Mutations in an antibody Fv directed at a phage tail assembly protein

The target is a phage tail assembly protein from Zooshikella ganghwensis: MKQLFKLEYPITVNGETIEEISLRRPTVKDAKAVEQMGGGEIEFSINMLACLSGIDKRSLENLDMVDFEKLGDFFEKNFRPRQQ

Starting Fv, with heavy (HC) and light (LC) chains each numbered sequentially: VH: QVQLQESGPGLVKPSETLSLTCSVSGGSVSYQTWTWIRQPPGKGLEWVGYIDSDGTPTYNPSLKSRITISVAPSKNHFSLELTSMTAADTAVYYCARTYIFSFAGFAYWGQGTLVTVSS VL: DIVMTQSPVSLPVTPGEPASISCNSSQSLLDENGLNYLDWYLQKPGQSPKLMIYLAQVRAFGVPDRFSGSGSGTDFTLKISRVEAEDVGVYYCMQSLQDPNTFGPGTRVDIK

The two are predicted to dock like this:
């Protein structure tokens, strides 16, 4: 299932404006693959976001920090366990 | 790189209120879930509670009536208040956060601050 | 609350030999999506805990591949294929499936 996030600050790469990002639910395989790519939290985050969105890393590196942080919160609310 | 640092008094008298602050650097306190965890000397770890990105706290039921966790965005801090302190509350107190875009647990921890309850 | 137990309580090791630590939960940590919400932490003397393994089997960044996690449901294992001196400390499992998150009592790994 894909979850849709609308960017507050759209990104432009090669003339195309991206105003929203669609994320699929991650798997254990995704977590393992992204951990294998290395780097700290920021590198992990961009790699996971690229993996789940299908958007290339270079384009995602143009995200405003507010949208990056909000996307992180969006991930947590939609994919991590919720307490009853 | 995000860094967390606990600060507050090292000594608290019985029945008084503990007030701890976690200072966040290298990142924003906003849009994240922030957790307090404690460890009595020579014992295991106990999850105290967290505050989510919406400002909604969730507390360990064993401490619930005595805990307040809050966020101060203007100072990039979050805080713990624990009322009616007893010797059982003597512990190292840690602030912690999960990795974003990850299922990883607590990847970031402060250094911890020892709080002793002594008459 | 989900109760976490660990064995052994103490594990003296010789460098170069394997080590194995067990963790058991009072309820299944497996969610509807097939994920086990089980972490392993190492706490070295005088230090904060360090995340080693999450989702029962995923090594956190920077954790050597001599560490591996396995198990599902209620029964989990942390293995060190060849113990090194820097691996000494207390190992804790933790469940993150529900609040309050709960830790096991710890397993102390020491060099003989």
């Amino acid at each position: 299932m894909k979850q849709l996030f609308k960017l507050e600050y759209p990104i432009t790469v090669n003339g195309e404006t991206i105003e929203e990002i669609s994320l699929r639910r991650p798997t254990v395989k995704d977590a393992k693959a992204v951990e294998q790519m290395g780097g700290g939290e920021i590198e992990f985050s961009i790699n996971m976001l690229a993996c789940l969105s299908g958007i290339d890393k270079r384009s995602l590196e143009n995200l405003d920090m507010v949208d990056f942080e909000k996307l992180g919160d969006f991930f947590e609310k939609n994919f991590r366990p919720r307490q009853q | 790189q995000v860094q967390l640092q606990e600060s507050g008094p090292g000594l608290v008298k019985p029945s008084e209120t503990l007030s701890l602050t976690c200072s966040v650097s290298g990142g924003s306190v906003s849009y994240q879930t922030w957790t307090w965890i404690r460890q009595p000397p020579g014992k295991g770890l106990e999850w105290v509670g967290y505050i989510d990105s919406d400002g909604t706290p969730t507390y360990n039921p064993s401490l619930k009536s005595r805990i307040t966790i809050s966020v101060a965005p203007s100072k990039n801090h979050f805080s713990l208040e624990l009322t009616s302190m007893t010797a059982a509350d003597t512990a190292v107190y840690y602030c912690a956060r999960t990795y974003i875009f990850s299922f990883a647990g607590f990847a970031y921890w402060g250094q911890g601050t020892l709080v002793t309850v002594s008459s | 609350d989900i109760v976490m137990t660990q064995s052994p309580v103490s594990l003296p090791v010789t460098p170069g030999e394997p080590a194995s630590i067990s963790c058991n939960s009072s309820q299944s940590l497996l969610d509807e999506n097939g994920l086990n919400y089980l972490d392993w932490y190492l706490q070295k003397p005088g230090q904060s805990p360090k995340l080693m393994i999450y989702l029962a089997q995923v090594r956190a960044f920077g954790v050597p591949d001599r560490f591996s996690g396995s198990g599902s449901g209620t029964d989990f294992t942390l293995k060190i294929s060849r113990v090194e001196a820097e691996d000494v400390g207390v190992y804790y499992c933790m469940q993150s499936l529900q609040d309050p998150n709960t830790f096991g009592p710890g397993t102390r790994v020491d060099i003989k």

All structures and binding outcomes described here come from computation, not measurement.

Step 1. The affinity of HC Ile100→Met/LC Asn33→Tyr/LC Leu97→Val is estimated to be higher than that of the starting design. HC Met100 still packs against target Glu41 and Phe68 but gives up Ser45. LC Tyr33, like the asparagine, lies against target Arg25, and LC Val97 gains a backbone hydrogen bond to target Gln83. Their contributions cannot be separated, and all three enter the baseline.

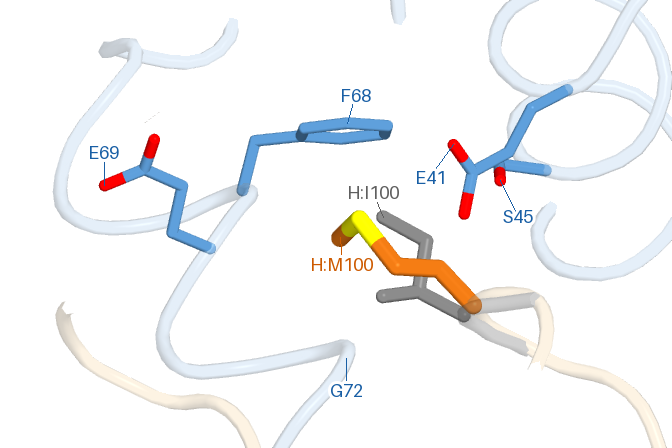
HC Ile100→Met, with the old side chain gray, the new one orange, and target residues including Glu41, Ser45 and Phe68 blue. Here and below, any dashes link polar atoms that lie close in one sampled model; the text follows the consensus of the predictions, so the two can differ.

Step 2. With LC Leu35→Arg/LC Val58→Gly, predicted binding comes out far weaker than for the baseline. Glycine removes the CDR-L2 packing against target Ala31 and Lys32, while the arginine only grazes target Val28 and Ala31. The lost packing is a plausible cause, though neither mutation is tested alone.

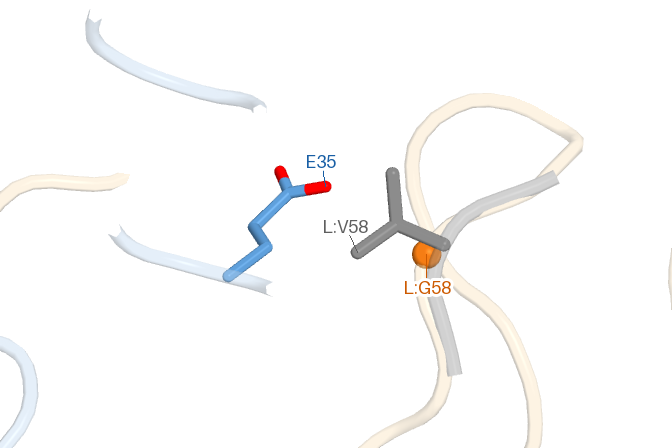
LC Val58→Gly near target Glu35, with the old binder superimposed on the new pose.

Step 3. Between HC Tyr31→Gly and the baseline, the better predicted binder is the baseline. The CDR-H1 tyrosine rests against target Glu69 and Lys70, whereas glycine hardly reaches the surface. The ring probably helps by covering the aliphatic stems of these charged residues.

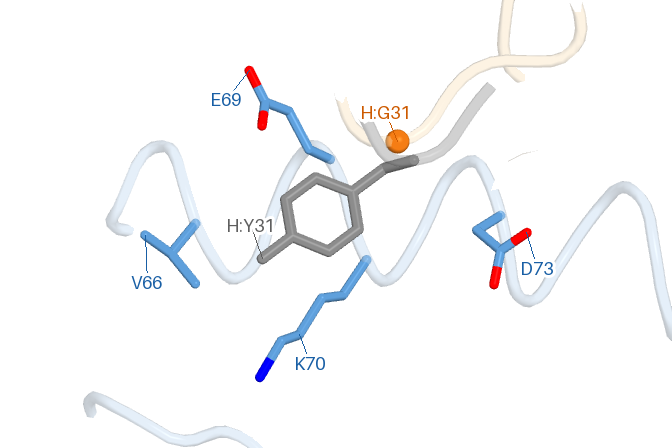
HC Tyr31→Gly near target Glu69, Lys70 and Asp73.

Step 4. The affinity of HC Phe101→Leu/LC Tyr54→Arg/LC Asp99→Asn is estimated to be far below the baseline's. In CDR-H3, leucine keeps target Ser45, Leu49 and Phe75 but loses Met48, Phe68, Leu71 and Gly72. LC Arg54 exchanges the hydrogen bond to target Glu35 for contact with Phe44, and LC Asn99 stays against target Gln83. Both the underfilled hydrophobic pocket and the missing bond may contribute.

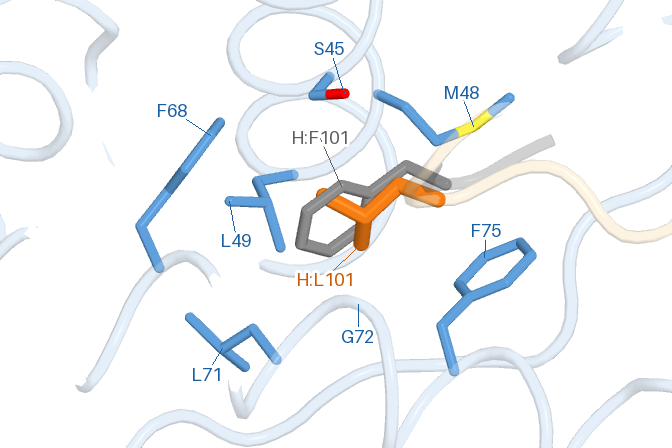
HC Phe101→Leu among target Met48, Leu49, Phe68 and Phe75.

Step 5. With LC Tyr54→Phe, modelled binding is much weaker than for the baseline. Removing the hydroxyl from this framework residue abolishes its hydrogen bond and packing with target Glu35, and HC Thr33 also loses its bond to target Glu76. The hydroxyl appears to help seat the whole Fv.

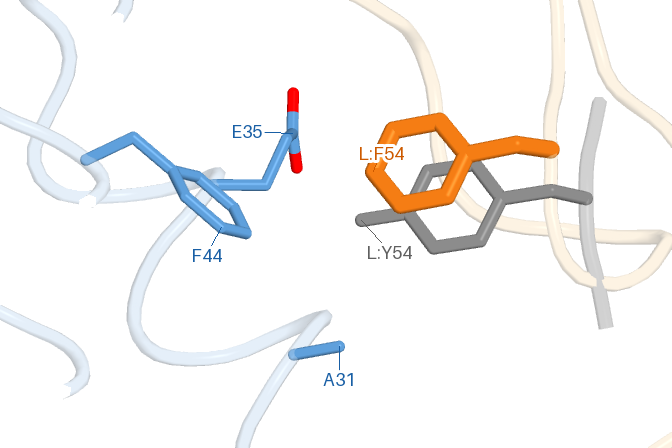
LC Tyr54→Phe near target Ala31, Glu35 and Phe44.

Step 6. Of HC Met100→Arg and the baseline, neither is predicted to be clearly the better binder, so methionine stays. Arginine keeps the backbone hydrogen bond to target Glu41 and adds a salt bridge to it, but leaves target Phe68. The electrostatic gain may offset the lost packing.

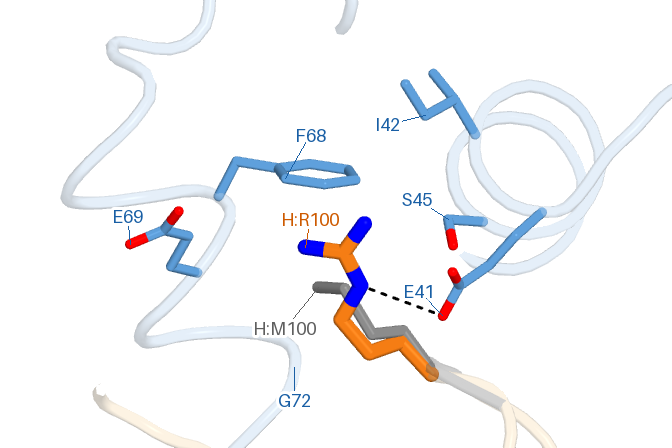
HC Met100→Arg near target Glu41 and Phe68.

Step 7. The affinity of HC Ser53→Glu/HC Phe103→Trp/LC Phe61→Tyr is estimated to be much lower than the baseline's. HC Glu53 forfeits hydrogen bonds to target Asp73 and Lys77 and brings negative charge close to Asp73 and Glu76. HC Trp103 reaches target Ala31 and Met48 but loses Arg80, while LC Tyr61 preserves the earlier contacts. Charge repulsion and the indole's bulk are both possible causes.

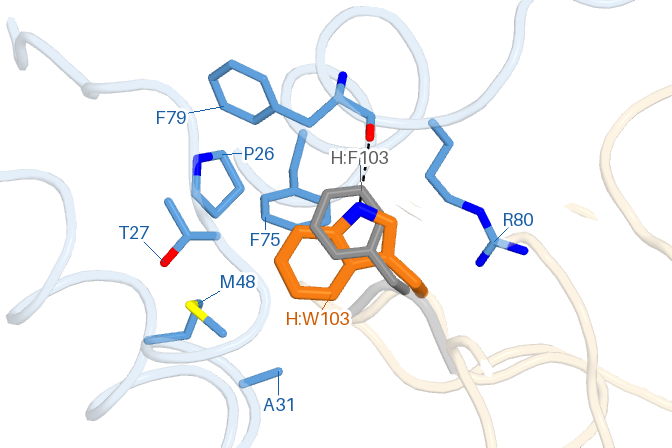
HC Phe103→Trp among target Pro26, Met48, Phe75, Phe79 and Arg80.

Step 8. With HC Ser102→Phe, computed binding comes out far weaker than for the baseline. The ring retains target Phe44 and adds Ala31 and Met48, but the backbone hydrogen bond to target Arg80 disappears, and HC Phe103 leaves target Pro26. Bulk here probably displaces the surrounding loop.

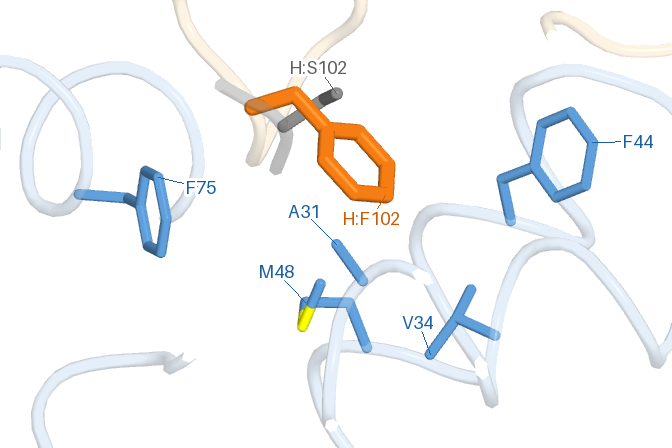
HC Ser102→Phe near target Ala31, Phe44 and Met48.

Step 9. Between HC Phe103→Leu/LC Gln57→Glu and the baseline, the better predicted binder is the variant, which becomes the new baseline. Leucine keeps the packing against target Pro26, Phe75, Phe79 and Arg80, although without the backbone bond to Arg80. LC Glu57 turns a hydrogen bond with target Lys32 into a salt bridge. Charge pairing may explain the gain, but it is not isolated.

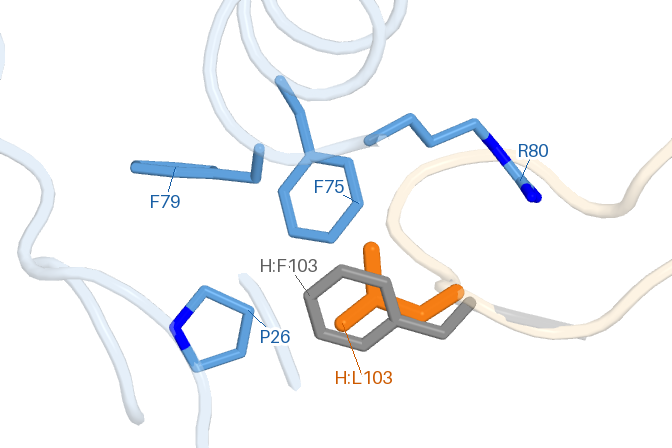
HC Phe103→Leu among target Pro26, Phe75, Phe79 and Arg80.

Step 10. The affinity of LC Arg59→Gly/LC Ser96→Asn is estimated to be close to that of the baseline, which is retained. LC residue 59 only brushes target Glu35 in either form, and LC residue 96 remains at the margin near target Pro81, consistent with the small effect.

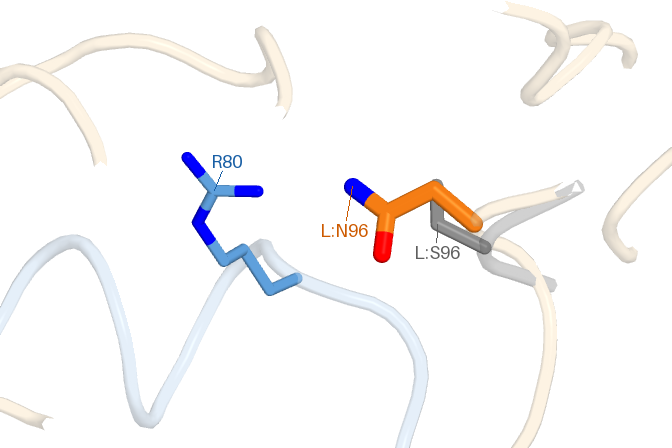
LC Ser96→Asn near target Arg80.

Step 11. With HC Phe101→Trp/HC Tyr108→Arg, predicted binding is about equal to the baseline, and neither mutation is kept. Tryptophan occupies the same pocket, gaining target Leu23 and Phe44 while losing Phe68. Arginine replaces a hydrogen bond to target Glu41 with a salt bridge, but HC Tyr99 and HC Met100 lose their bonds to that residue. Gains and losses seem to cancel.

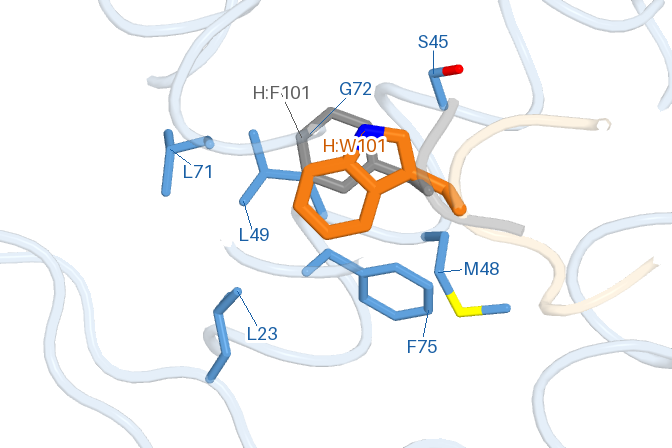
HC Phe101→Trp among target Leu23, Met48, Leu49 and Phe75.

Step 12. Of HC Tyr31→Asp/HC Leu103→Ala/LC Leu55→Phe and the baseline, the baseline is expected to bind better. HC Asp31 keeps its packing but sets a like charge beside target Glu69, and HC Ala103 loses target Pro26, Phe75 and Phe79. Closer contact between LC Phe55 and target Ala31 apparently does not compensate.

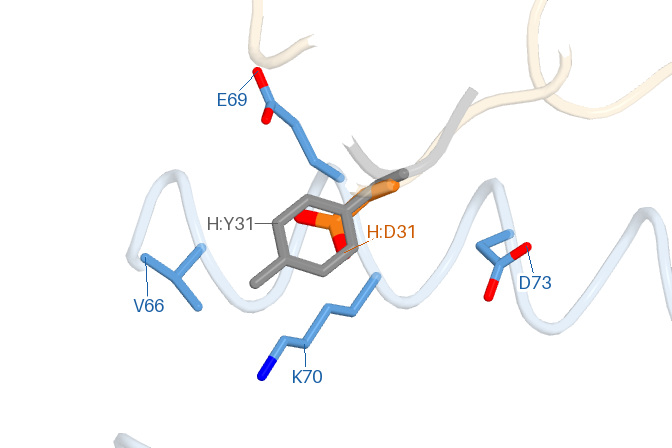
HC Tyr31→Asp near target Glu69, Lys70 and Asp73.

Step 13. The affinity of HC Thr33→Val/LC Tyr33→Trp is estimated to be similar to the baseline's. Valine touches target Glu76 where threonine hydrogen-bonds to it, and tryptophan extends from target Arg25 to Met1. Added packing may balance the lost bond, and the baseline stands.

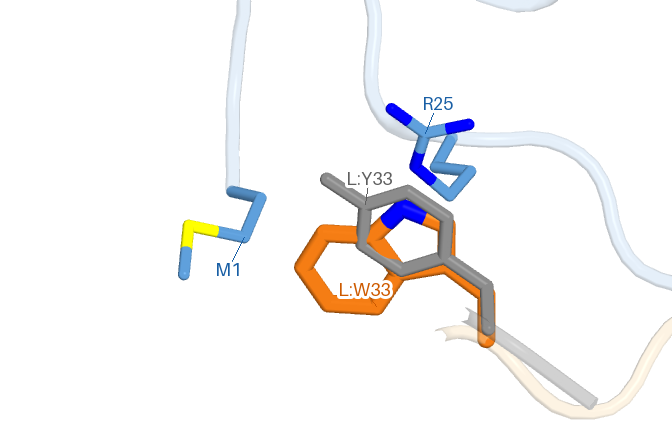
LC Tyr33→Trp beside target Met1 and Arg25.

Step 14. With LC Tyr54→Glu/LC Leu55→Arg, modelled binding falls far below the baseline. LC Glu54 loses the bond to target Glu35 and finds no stable partner, possibly because the carboxylates repel. LC Arg55, like the leucine, only skims target Ala31. The result agrees with step 5.

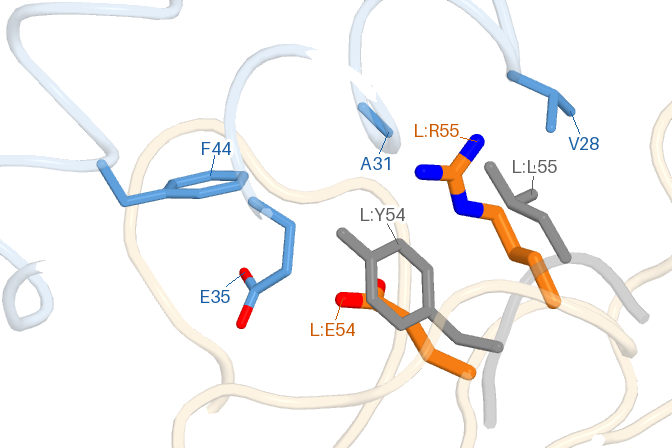
LC Tyr54→Glu/LC Leu55→Arg near target Val28, Ala31, Glu35 and Phe44.

Step 15. Between HC Leu103→Val/LC Leu35→Glu/LC Val58→Met and the baseline, the better predicted binder is the baseline, by a wide margin. The shorter valine loses target Pro26, although LC Glu35 gains a hydrogen bond to the backbone of target Val28 and LC Met58 adds packing on that residue. HC Tyr99 and HC Met100 also lose contacts with target Glu41. These mixed changes do not readily explain so large a drop.

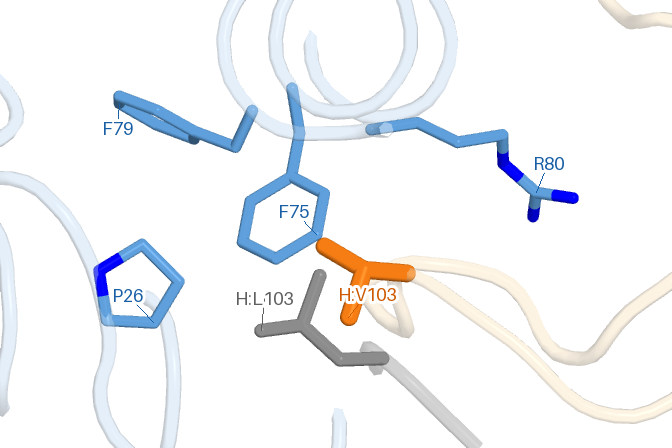
HC Leu103→Val among target Pro26, Phe75, Phe79 and Arg80.

Step 16. The affinity of HC Tyr31→His/HC Phe101→Trp/LC Glu57→Gln is estimated to be lower than the baseline's. Histidine still meets target Glu69 and Lys70, and tryptophan packs as in step 11. The salt bridge to target Lys32 reverts to a hydrogen bond, a plausible cost given step 9, though the other mutations may share it.

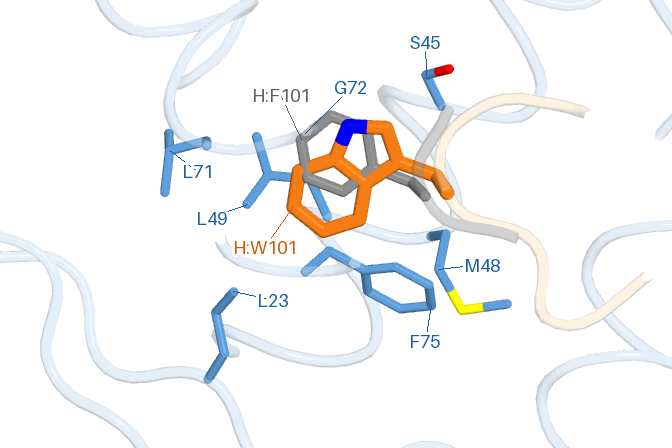
HC Phe101→Trp among target Leu23, Met48, Leu71 and Phe75.

Step 17. With HC Leu103→Ala, computed binding comes out weaker than for the baseline. Leucine contacts target Pro26, Phe75, Phe79 and Arg80, whereas alanine scarcely reaches Phe75. This single mutation suggests that the largely nonpolar patch needs more than a methyl group.

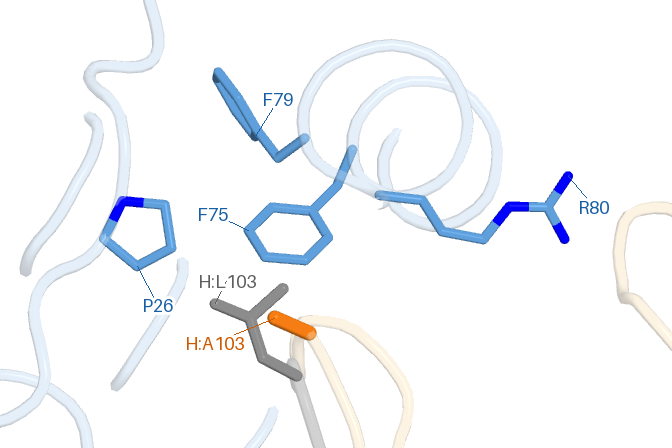
HC Leu103→Ala among target Pro26, Phe75, Phe79 and Arg80.

Step 18. Of HC Tyr99→Pro and the baseline, the variant is predicted to bind better and is adopted. Proline gives up packing against target Gly40, Glu41 and Phe44, along with a hydrogen bond to the Glu41 backbone. New hydrogen bonds join HC Thr98 to target Arg80 and LC Tyr33 to target Arg25. Proline may favor a suitable CDR-H3 conformation, but its own contacts do not explain the gain.

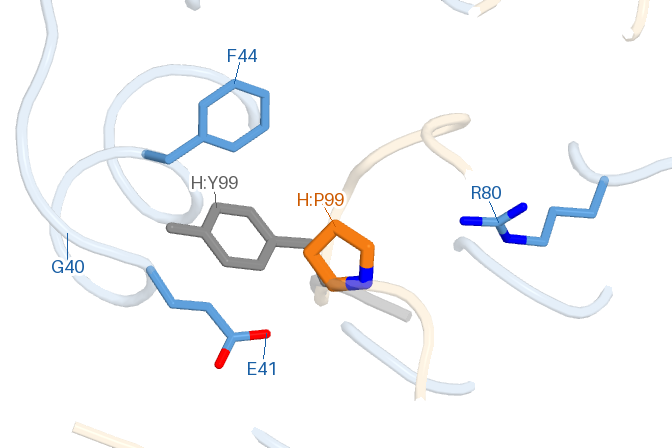
HC Tyr99→Pro near target Gly40, Glu41, Phe44 and Arg80.

The best design carries HC Tyr99→Pro/Ile100→Met/Phe103→Leu and LC Asn33→Tyr/Gln57→Glu/Leu97→Val. It has a confidently modelled interface and is predicted to bind far better than the starting Fv: VH: QVQLQESGPGLVKPSETLSLTCSVSGGSVSYQTWTWIRQPPGKGLEWVGYIDSDGTPTYNPSLKSRITISVAPSKNHFSLELTSMTAADTAVYYCARTPMFSLAGFAYWGQGTLVTVSS VL: DIVMTQSPVSLPVTPGEPASISCNSSQSLLDEYGLNYLDWYLQKPGQSPKLMIYLAEVRAFGVPDRFSGSGSGTDFTLKISRVEAEDVGVYYCMQSVQDPNTFGPGTRVDIK

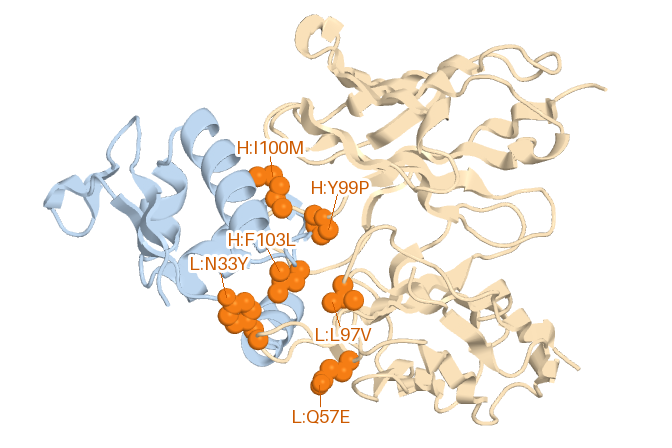
The final complex, with the target pale blue, the binder pale orange and the mutated side chains as orange spheres.

The predictions favor a CDR-H3 that fills the target's hydrophobic surface without crowding it. An aromatic residue at HC 101 suits the pocket around target Met48, Leu49 and Phe75. HC 102 does better as a small serine than as phenylalanine, and proline is preferred to tyrosine at HC 99. Leucine suits HC 103, where alanine appears too short, while HC 100 accepts methionine or arginine beside target Glu41.

Around this core, the clearest preference is for LC Tyr54, with its hydroxyl bonded to target Glu35, followed by HC Tyr31 against target Glu69 and Lys70. Combined mutations give less direct support to an acid at LC 57 facing target Lys32, valine at LC 58 and a small hydrogen-bonding residue at HC 53. The predictions disfavor replacing LC Tyr54 or cutting packing side chains back to glycine or alanine. More tentatively, they also disfavor acidic residues beside target Glu69, Asp73 and Glu76.